Minibinder substitutions against Buchnera repA2

The target is the probable replication-associated protein repA2 from Buchnera aphidicola subsp. Baizongia pistaciae.

Target sequence: MLNIKTKKKNKKRIYVFNKNPEFKFKHLVFQKNKFILKIINEIDKIDLMRSEIFNSTLPIDPQTGNILVRFRKLNRNRLLAIKAIIQAMLYHFNIKTKKVTASVEQLADECGLSTVSKSGNKSITRASRLISQFMEPMGFIKCKKIKTTNNKFSKEIILTPLFFMILVKNSSLSEGDTHLKQEFKILKNKNVHINSSETFAKQEILKKIINKYSLNKLKKLGPKKIKEKINTEYKNIKK

Starting minibinder sequence: MSRLERAIRYVERKKNTALQQLLFVIELAPDDDDDDDDDDDEEDEEIIQPQYEMLLRKIKAYMKIGEYLKSQQ

All structures and binding effects described here are computed predictions, and none has been measured.

The starting design is the first template, the running best on which each mutant is built and against which it is compared. Q51D replaces binder Gln51 in the second helix, which hydrogen-bonds to the backbone of target Gly139 and rests against Thr160, Pro161 and Leu162. Predicted binding is essentially unchanged, and the template stays. The shorter aspartate finds no steady partner, and the binder shifts, bringing its Gln20 and Phe24 onto target Leu58. These new contacts may offset the lost ones.

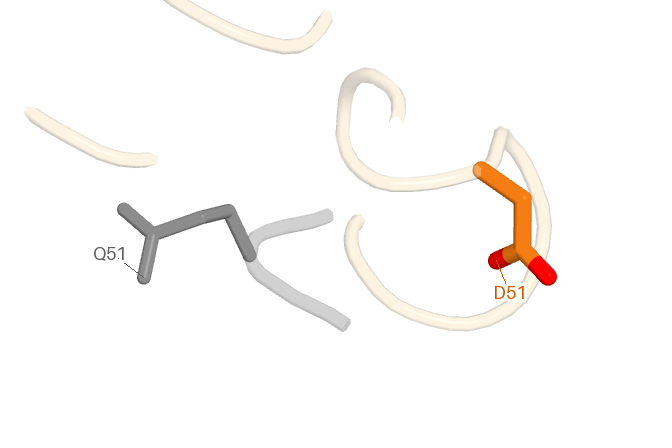
Q51D, with the old binder laid onto the new pose, the old side chain gray and the new one orange; target residues, blue in close-ups, are too distant to appear here. Here and below, any dashes link polar atoms that lie close in one sampled model; a bond that most other predictions lack is treated as absent in the text.

L28F puts an aromatic ring at the end of the first helix, where binder Leu28 touches target Pro161, Ile186 and Leu187. The calculation has no real preference, so leucine is kept. Phenylalanine holds on to Pro161 and Leu187 and trades Ile186 for Asn189, apparently an even exchange.

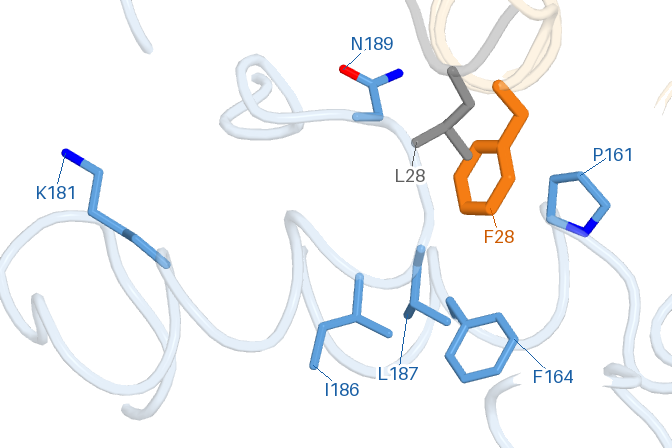
L28F with target Pro161, Ile186, Leu187 and Asn189.

L28I offers the same target patch of Pro161, Ile186 and Leu187 a beta-branched side chain. Predicted binding stays about level, and the substitution is not adopted. Isoleucine contacts target Pro161, Leu187 and Val192, which suggests that the site accepts several hydrophobic shapes.

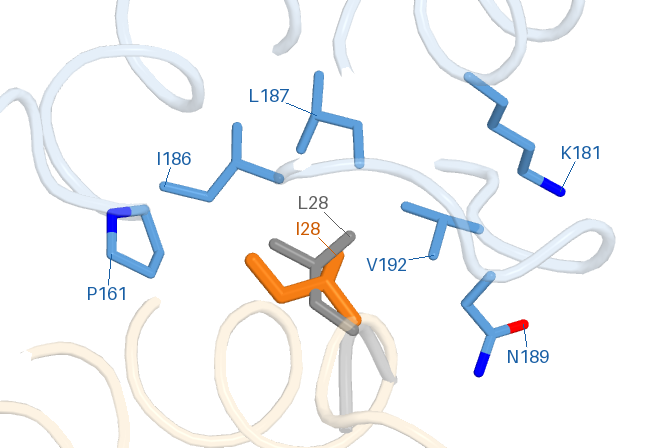
L28I with target Pro161, Ile186, Leu187 and Val192.

N16D/A18H changes two residues of the first helix: Asn16, which grazes target Gln203, and Ala18, which has no lasting contact. The pair is neither favored nor disfavored by the calculation and is set aside. Binder Asp16 makes a backbone hydrogen bond to target Gln203, while His18 lies against target Ser56 and Thr57 and bonds to the Ser56 backbone. The cost of stripping water from these polar groups may cancel what the bonds supply.

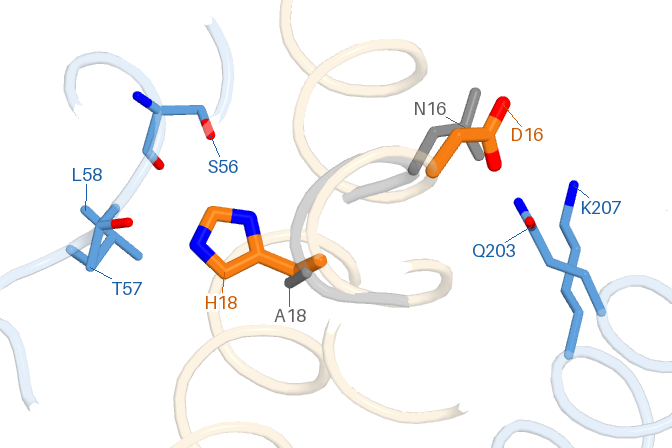
N16D/A18H with target Ser56, Thr57 and Gln203.

L28M/D44Y alters binder Leu28, on target Pro161, Ile186 and Leu187, together with Asp44, a second-helix residue without a steady partner. The mutant is predicted to stabilize the complex and becomes the template. Met28 touches target Pro161, Phe164 and Ile186. Tyr44 lies against target Lys98, Ile158 and Pro161 and hydrogen-bonds to the Leu159 backbone. Covering this largely nonpolar surface from a previously idle position is a plausible source of the gain, although the two substitutions are not separated.

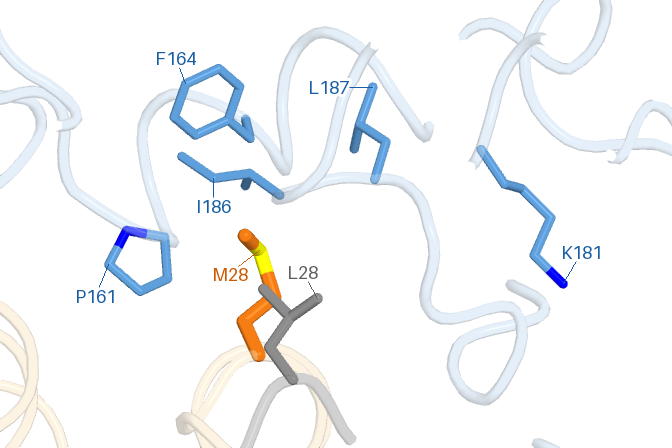
L28M with target Pro161, Phe164, Ile186 and Leu187.

M28F/Y44Q replaces both new residues, which share target Pro161 and reach Phe164 and Ile158 respectively. Predicted binding is probably reduced, and the template stands. Phe28 contacts target Pro161 and Lys188, while Gln44 leaves the tyrosine's site for target Pro223. Since phenylalanine at position 28 was tolerated earlier, the missing tyrosine is a reasonable suspect, but losing methionine may also matter.

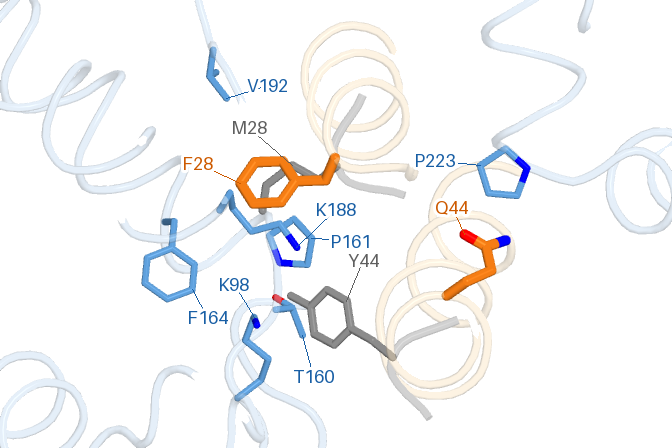
M28F/Y44Q with target Lys98, Pro161, Phe164, Lys188 and Pro223.

T17I removes a hydroxyl from the first helix, where binder Thr17 hydrogen-bonds to target Glu52 and touches Ser56. Predicted binding is slightly improved, and Ile17 is carried forward. Isoleucine rests against Glu52 without the bond, and binder Lys14 and Gln21 gain hydrogen bonds to target Ser56 and the Ile53 backbone. The small benefit may come from these adjustments or from isoleucine's greater tendency to form a helix.

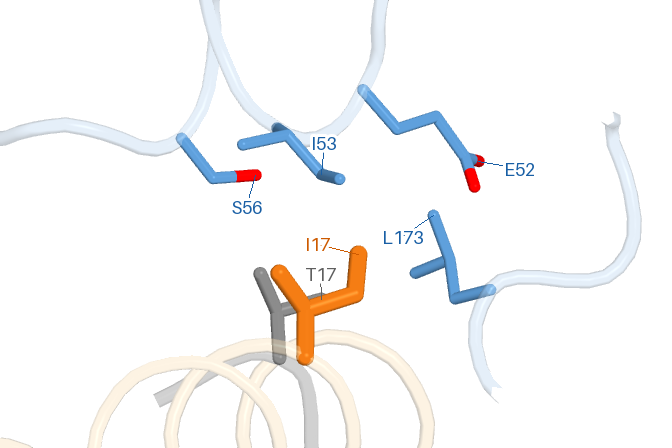
T17I with target Glu52, Ile53, Ser56 and Leu173.

Q20Y/E53F adds an aromatic residue to each helix. Binder Gln20 only brushes target Met165 and Gln203, and binder Glu53 lies along target Lys219. The mutant is predicted to weaken binding and is dropped. Tyr20 reaches target Met165 and Thr199, and Phe53 stays on Lys219, but binder Phe24 and Val25 lose their contacts with target Phe164 and Leu162. Disturbed packing, or the removal of a negative charge beside a lysine, could be responsible.

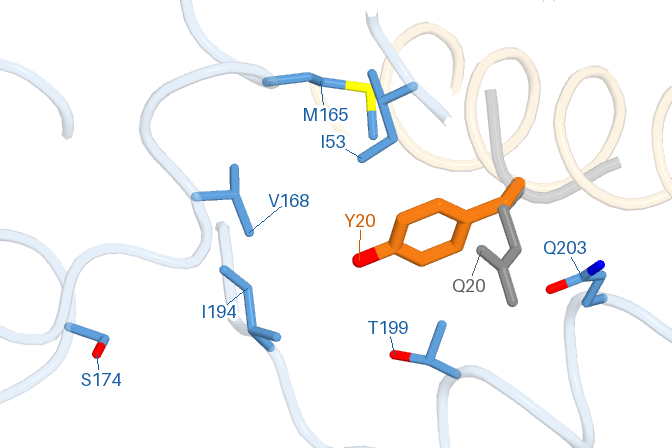
Q20Y with target Met165, Thr199 and Gln203.

F24M/I26L reshapes two hydrophobic residues of the first helix. Phe24 sits on target Pro161, Phe164 and Met165, and Ile26 on target Leu206, Pro223, Ile226, Lys227 and Ile230. The pair is slightly favored by the calculation and enters the template. Met24 contacts target Pro161, Met165 and Leu180. Leu26 keeps Leu206, Pro223 and Ile226 and makes a backbone hydrogen bond to Lys227, while binder Met28 gains target Lys98, Thr160 and Phe184. The end of the helix seems to seat a little better.

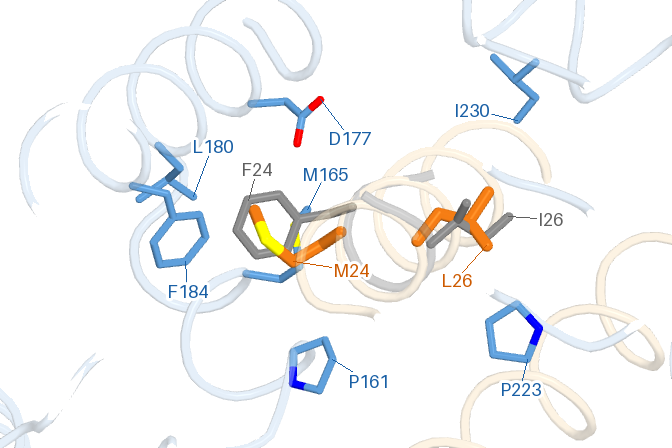
F24M/I26L with target Pro161, Met165, Leu180, Pro223 and Ile230.

In Q51I/K58Y, the second helix gives up Gln51, hydrogen-bonded to target Thr160 and the Gly139 backbone, and Lys58, in marginal contact with target Ser56. This is predicted to destabilize the complex, so neither substitution is kept. Ile51 touches target Phe164, Tyr58 finds no stable partner, and the binder moves, breaking the salt bridge from its Arg13 to target Glu52. Because Q51D was neutral on an earlier template, the wider rearrangement may matter more than the glutamine's bonds alone.

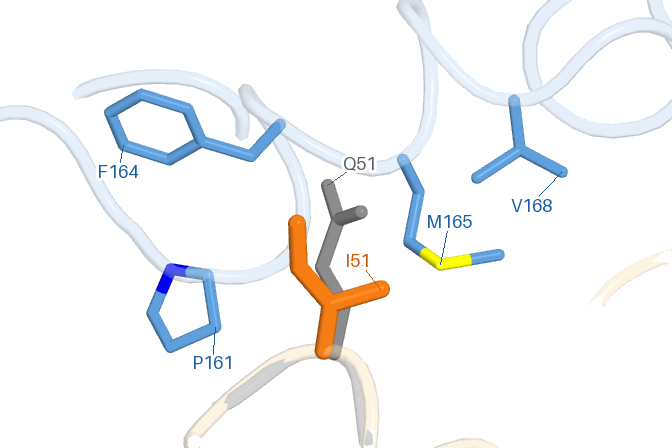
Q51I, with the old binder laid onto the new pose, near target Pro161, Phe164 and Met165.

M24F/Y62W exchanges binder Met24, on target Pro161, Met165 and Leu180, and Tyr62, a second-helix residue with no consistent contact. Predicted binding is reduced, and the template is retained. Phe24 swaps Leu180 for target Phe164 and Val168, and Trp62 reaches target Leu58. Meanwhile binder Leu23 comes away from target Gln203 and Leu206, so the larger rings may gain their contacts at the expense of existing ones.

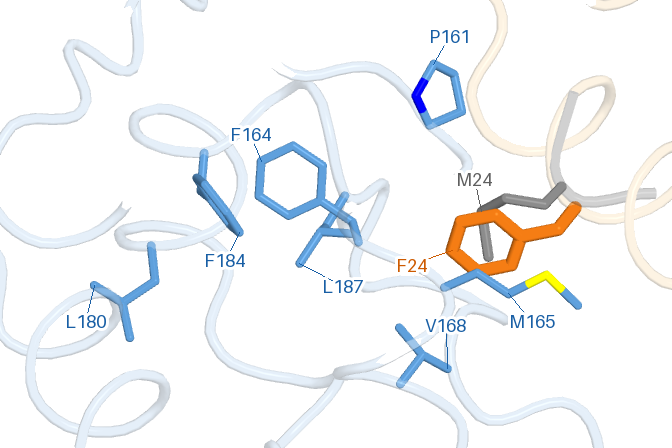
M24F with target Pro161, Phe164, Met165, Val168 and Leu180.

Q21Y/D31E changes first-helix Gln21, which lies against target Leu162 and Met165, and loop residue Asp31, which forms a salt bridge with target Lys227. Predicted binding is about the same, leaving the template in place. In a shifted pose, Tyr21 contacts target Ile53 and Leu162, and Glu31 hardly reaches Lys227. A new salt bridge from binder Glu12 to target Lys207 may help to compensate.

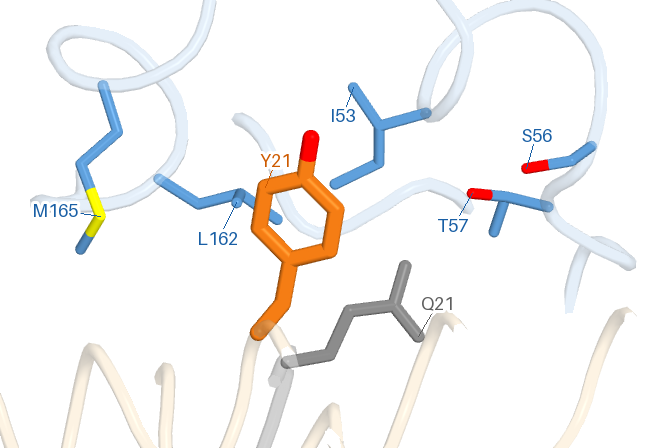
Q21Y with target Ile53, Leu162 and Met165.

L26I restores the starting residue at position 26, where leucine contacts target Leu206, Pro223 and Ile226 and bonds through its backbone to Lys227. The substitution is predicted to weaken binding greatly and is rejected. Isoleucine keeps the packing partners and adds Lys227 and Ile230, but the hydrogen bond disappears, and binder Ile17, Gln20 and Gln21 lose target Glu52, Leu173 and Leu162 respectively. Branching close to the backbone may alter how the whole helix sits. The penalty is much larger than the gain from F24M/I26L, which suggests that it depends on the neighboring residues.

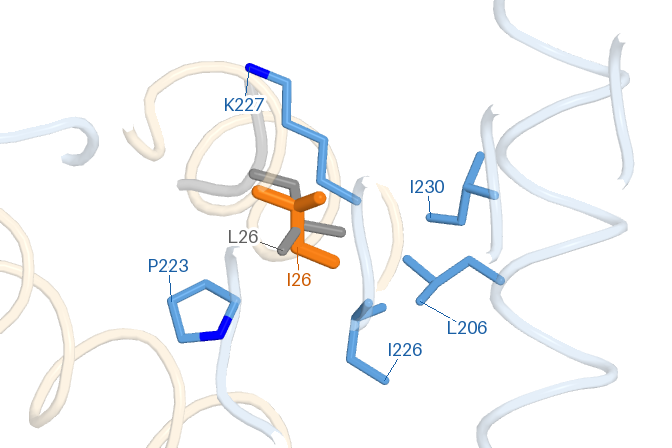
L26I with target Leu206, Pro223, Ile226, Lys227 and Ile230.

E27N shortens and neutralizes binder Glu27, which leans on target Phe184 and makes a backbone hydrogen bond to Lys227. The mutant is disfavored by the calculation, and glutamate stays. Asn27 retains the backbone bond but leaves Phe184 to hydrogen-bond with target Gln182. That bond probably does not repay the loss of packing and of a negative charge near a lysine-rich surface.

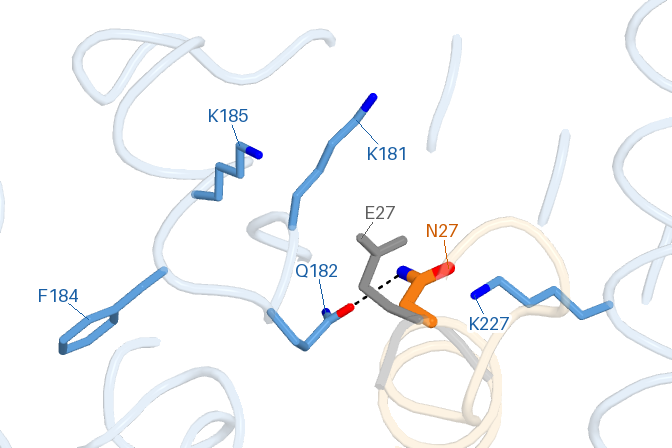
E27N with target Gln182, Phe184 and Lys227.

M24F alone replaces the methionine that touches target Pro161, Met165 and Leu180. Predicted binding is slightly reduced, so Met24 remains. The ring again takes up Phe164 and Val168 in place of Leu180, while binder Gln20, Leu23 and Met28 lose target Leu173, Leu206 and Lys98. Flexible methionine appears to accommodate its neighbors better. The milder result also hints that Y62W added to the earlier penalty.

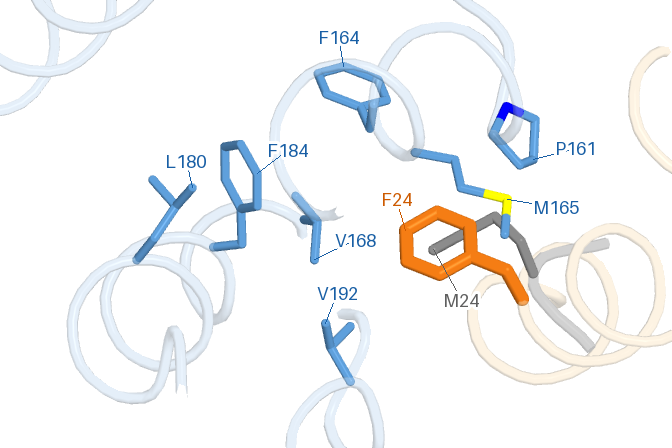
M24F with target Pro161, Phe164, Met165, Val168 and Leu180.

L26I/D32E changes binder Leu26, with its packing around target Ile226 and its backbone bond to Lys227, along with loop residue Asp32, which pairs with target Lys224 close to the like-charged Glu228. The combination is predicted to destabilize the complex and is discarded. Ile26 again gains target Ile230 and loses the backbone bond, and Glu32 touches Lys224 without a salt bridge. Isoleucine is the likely cause, given its effect alone, but the contacts do not explain why the penalty is smaller here.

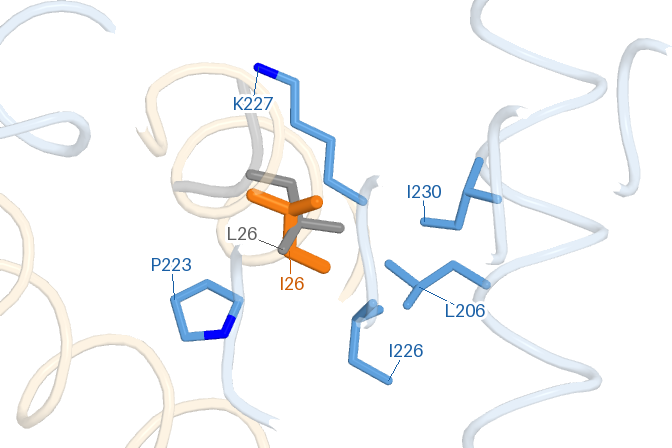
L26I with target Leu206, Pro223, Ile226, Lys227 and Ile230.

Y44E/Q51H replaces binder Tyr44, which covers target Lys98 and Ile158 and bonds to the Leu159 backbone, and Gln51, which bonds to target Gly139 and Thr160. Predicted binding is reduced, and the template holds. The pose changes, with Glu44 touching target Lys98 and Ile186 and bonding to the Ile186 backbone. His51 keeps the bond to Gly139 but not the one to Thr160. A looser hold on the target stretch from Ile158 to Thr160 may explain the result, and either substitution could contribute.

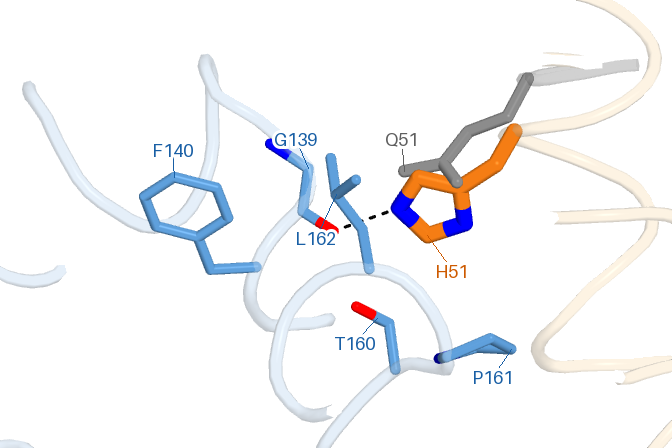
Q51H with target Gly139, Thr160 and Leu162.

L22D/M28Y alters binder Leu22, which rests on target Leu206, and Met28, which nestles among target Lys98, Thr160, Pro161, Phe164 and Phe184. The mutant is strongly disfavored by the calculation and is not kept. Asp22 remains against Leu206, while Tyr28 contacts target Pro161, Phe184, Lys185 and Ile186 and bonds to the Phe184 backbone. Pressing a carboxylate against leucine is probably costly, although the tyrosine's share cannot be separated.

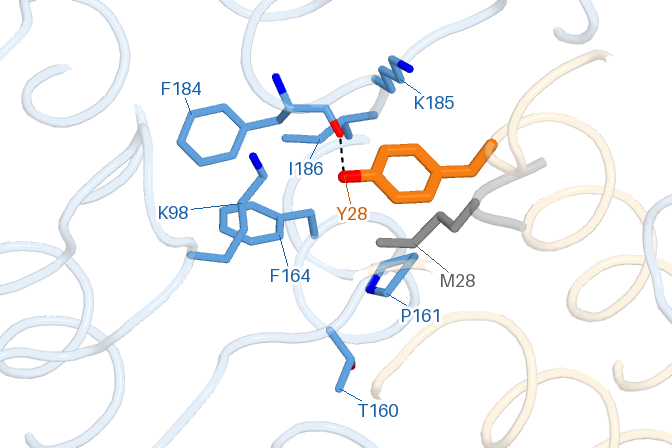
M28Y with target Pro161, Phe184, Lys185 and Ile186.

The best design overall carries T17I/F24M/I26L/L28M/D44Y. Its predicted binding is greatly improved over the start, and its interface is modelled with confidence.

Final sequence: MSRLERAIRYVERKKNIALQQLLMVLEMAPDDDDDDDDDDDEEYEEIIQPQYEMLLRKIKAYMKIGEYLKSQQ

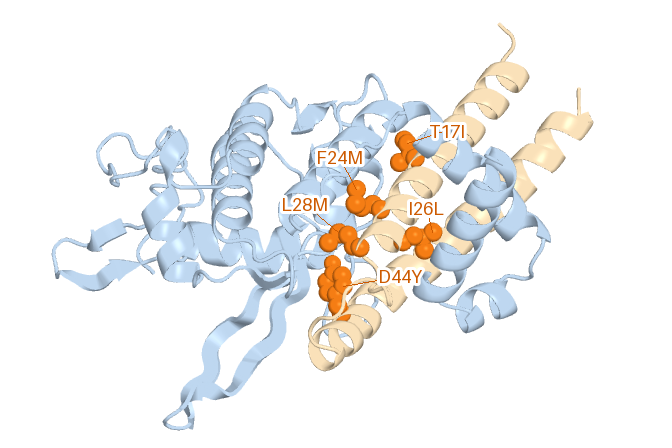
The final complex, with the target pale blue, the binder pale orange and the side chains that differ from the start as orange spheres.

The predictions favor a binder whose first helix presents nonpolar side chains to two target surfaces. Binder Leu19, Leu22, Leu23 and Leu26 gather around target Leu206, with Leu26 extending to Pro223 and Ile226. Leucine over isoleucine at position 26 is the clearest single preference. Around target Pro161, methionine is slightly preferred to phenylalanine at binder position 24, and flexible Met28 is favored as a pair with aromatic Tyr44, which covers target Lys98 and Ile158. Isoleucine at position 17 adds a little.

In the second helix of the model, Gln51 supplies hydrogen bonds to target Gly139 and Thr160, while Tyr52, Leu56, Ile59 and Met63, none of them varied, cover the region around target Ile210 and Leu218. Acidic side chains appear to suit the end of the first helix and the loop, where Glu27 is preferred to asparagine and Asp31 and Asp32 pair with target Lys227 and Lys224.

The predictions argue against Ile26 and Asn27 and, on the evidence of double mutants only, against a charge at position 22, glutamate or probably glutamine at 44, and extra aromatic bulk at the margins of the interface. A new contact is not expected to strengthen binding if it unseats those its neighbors already make.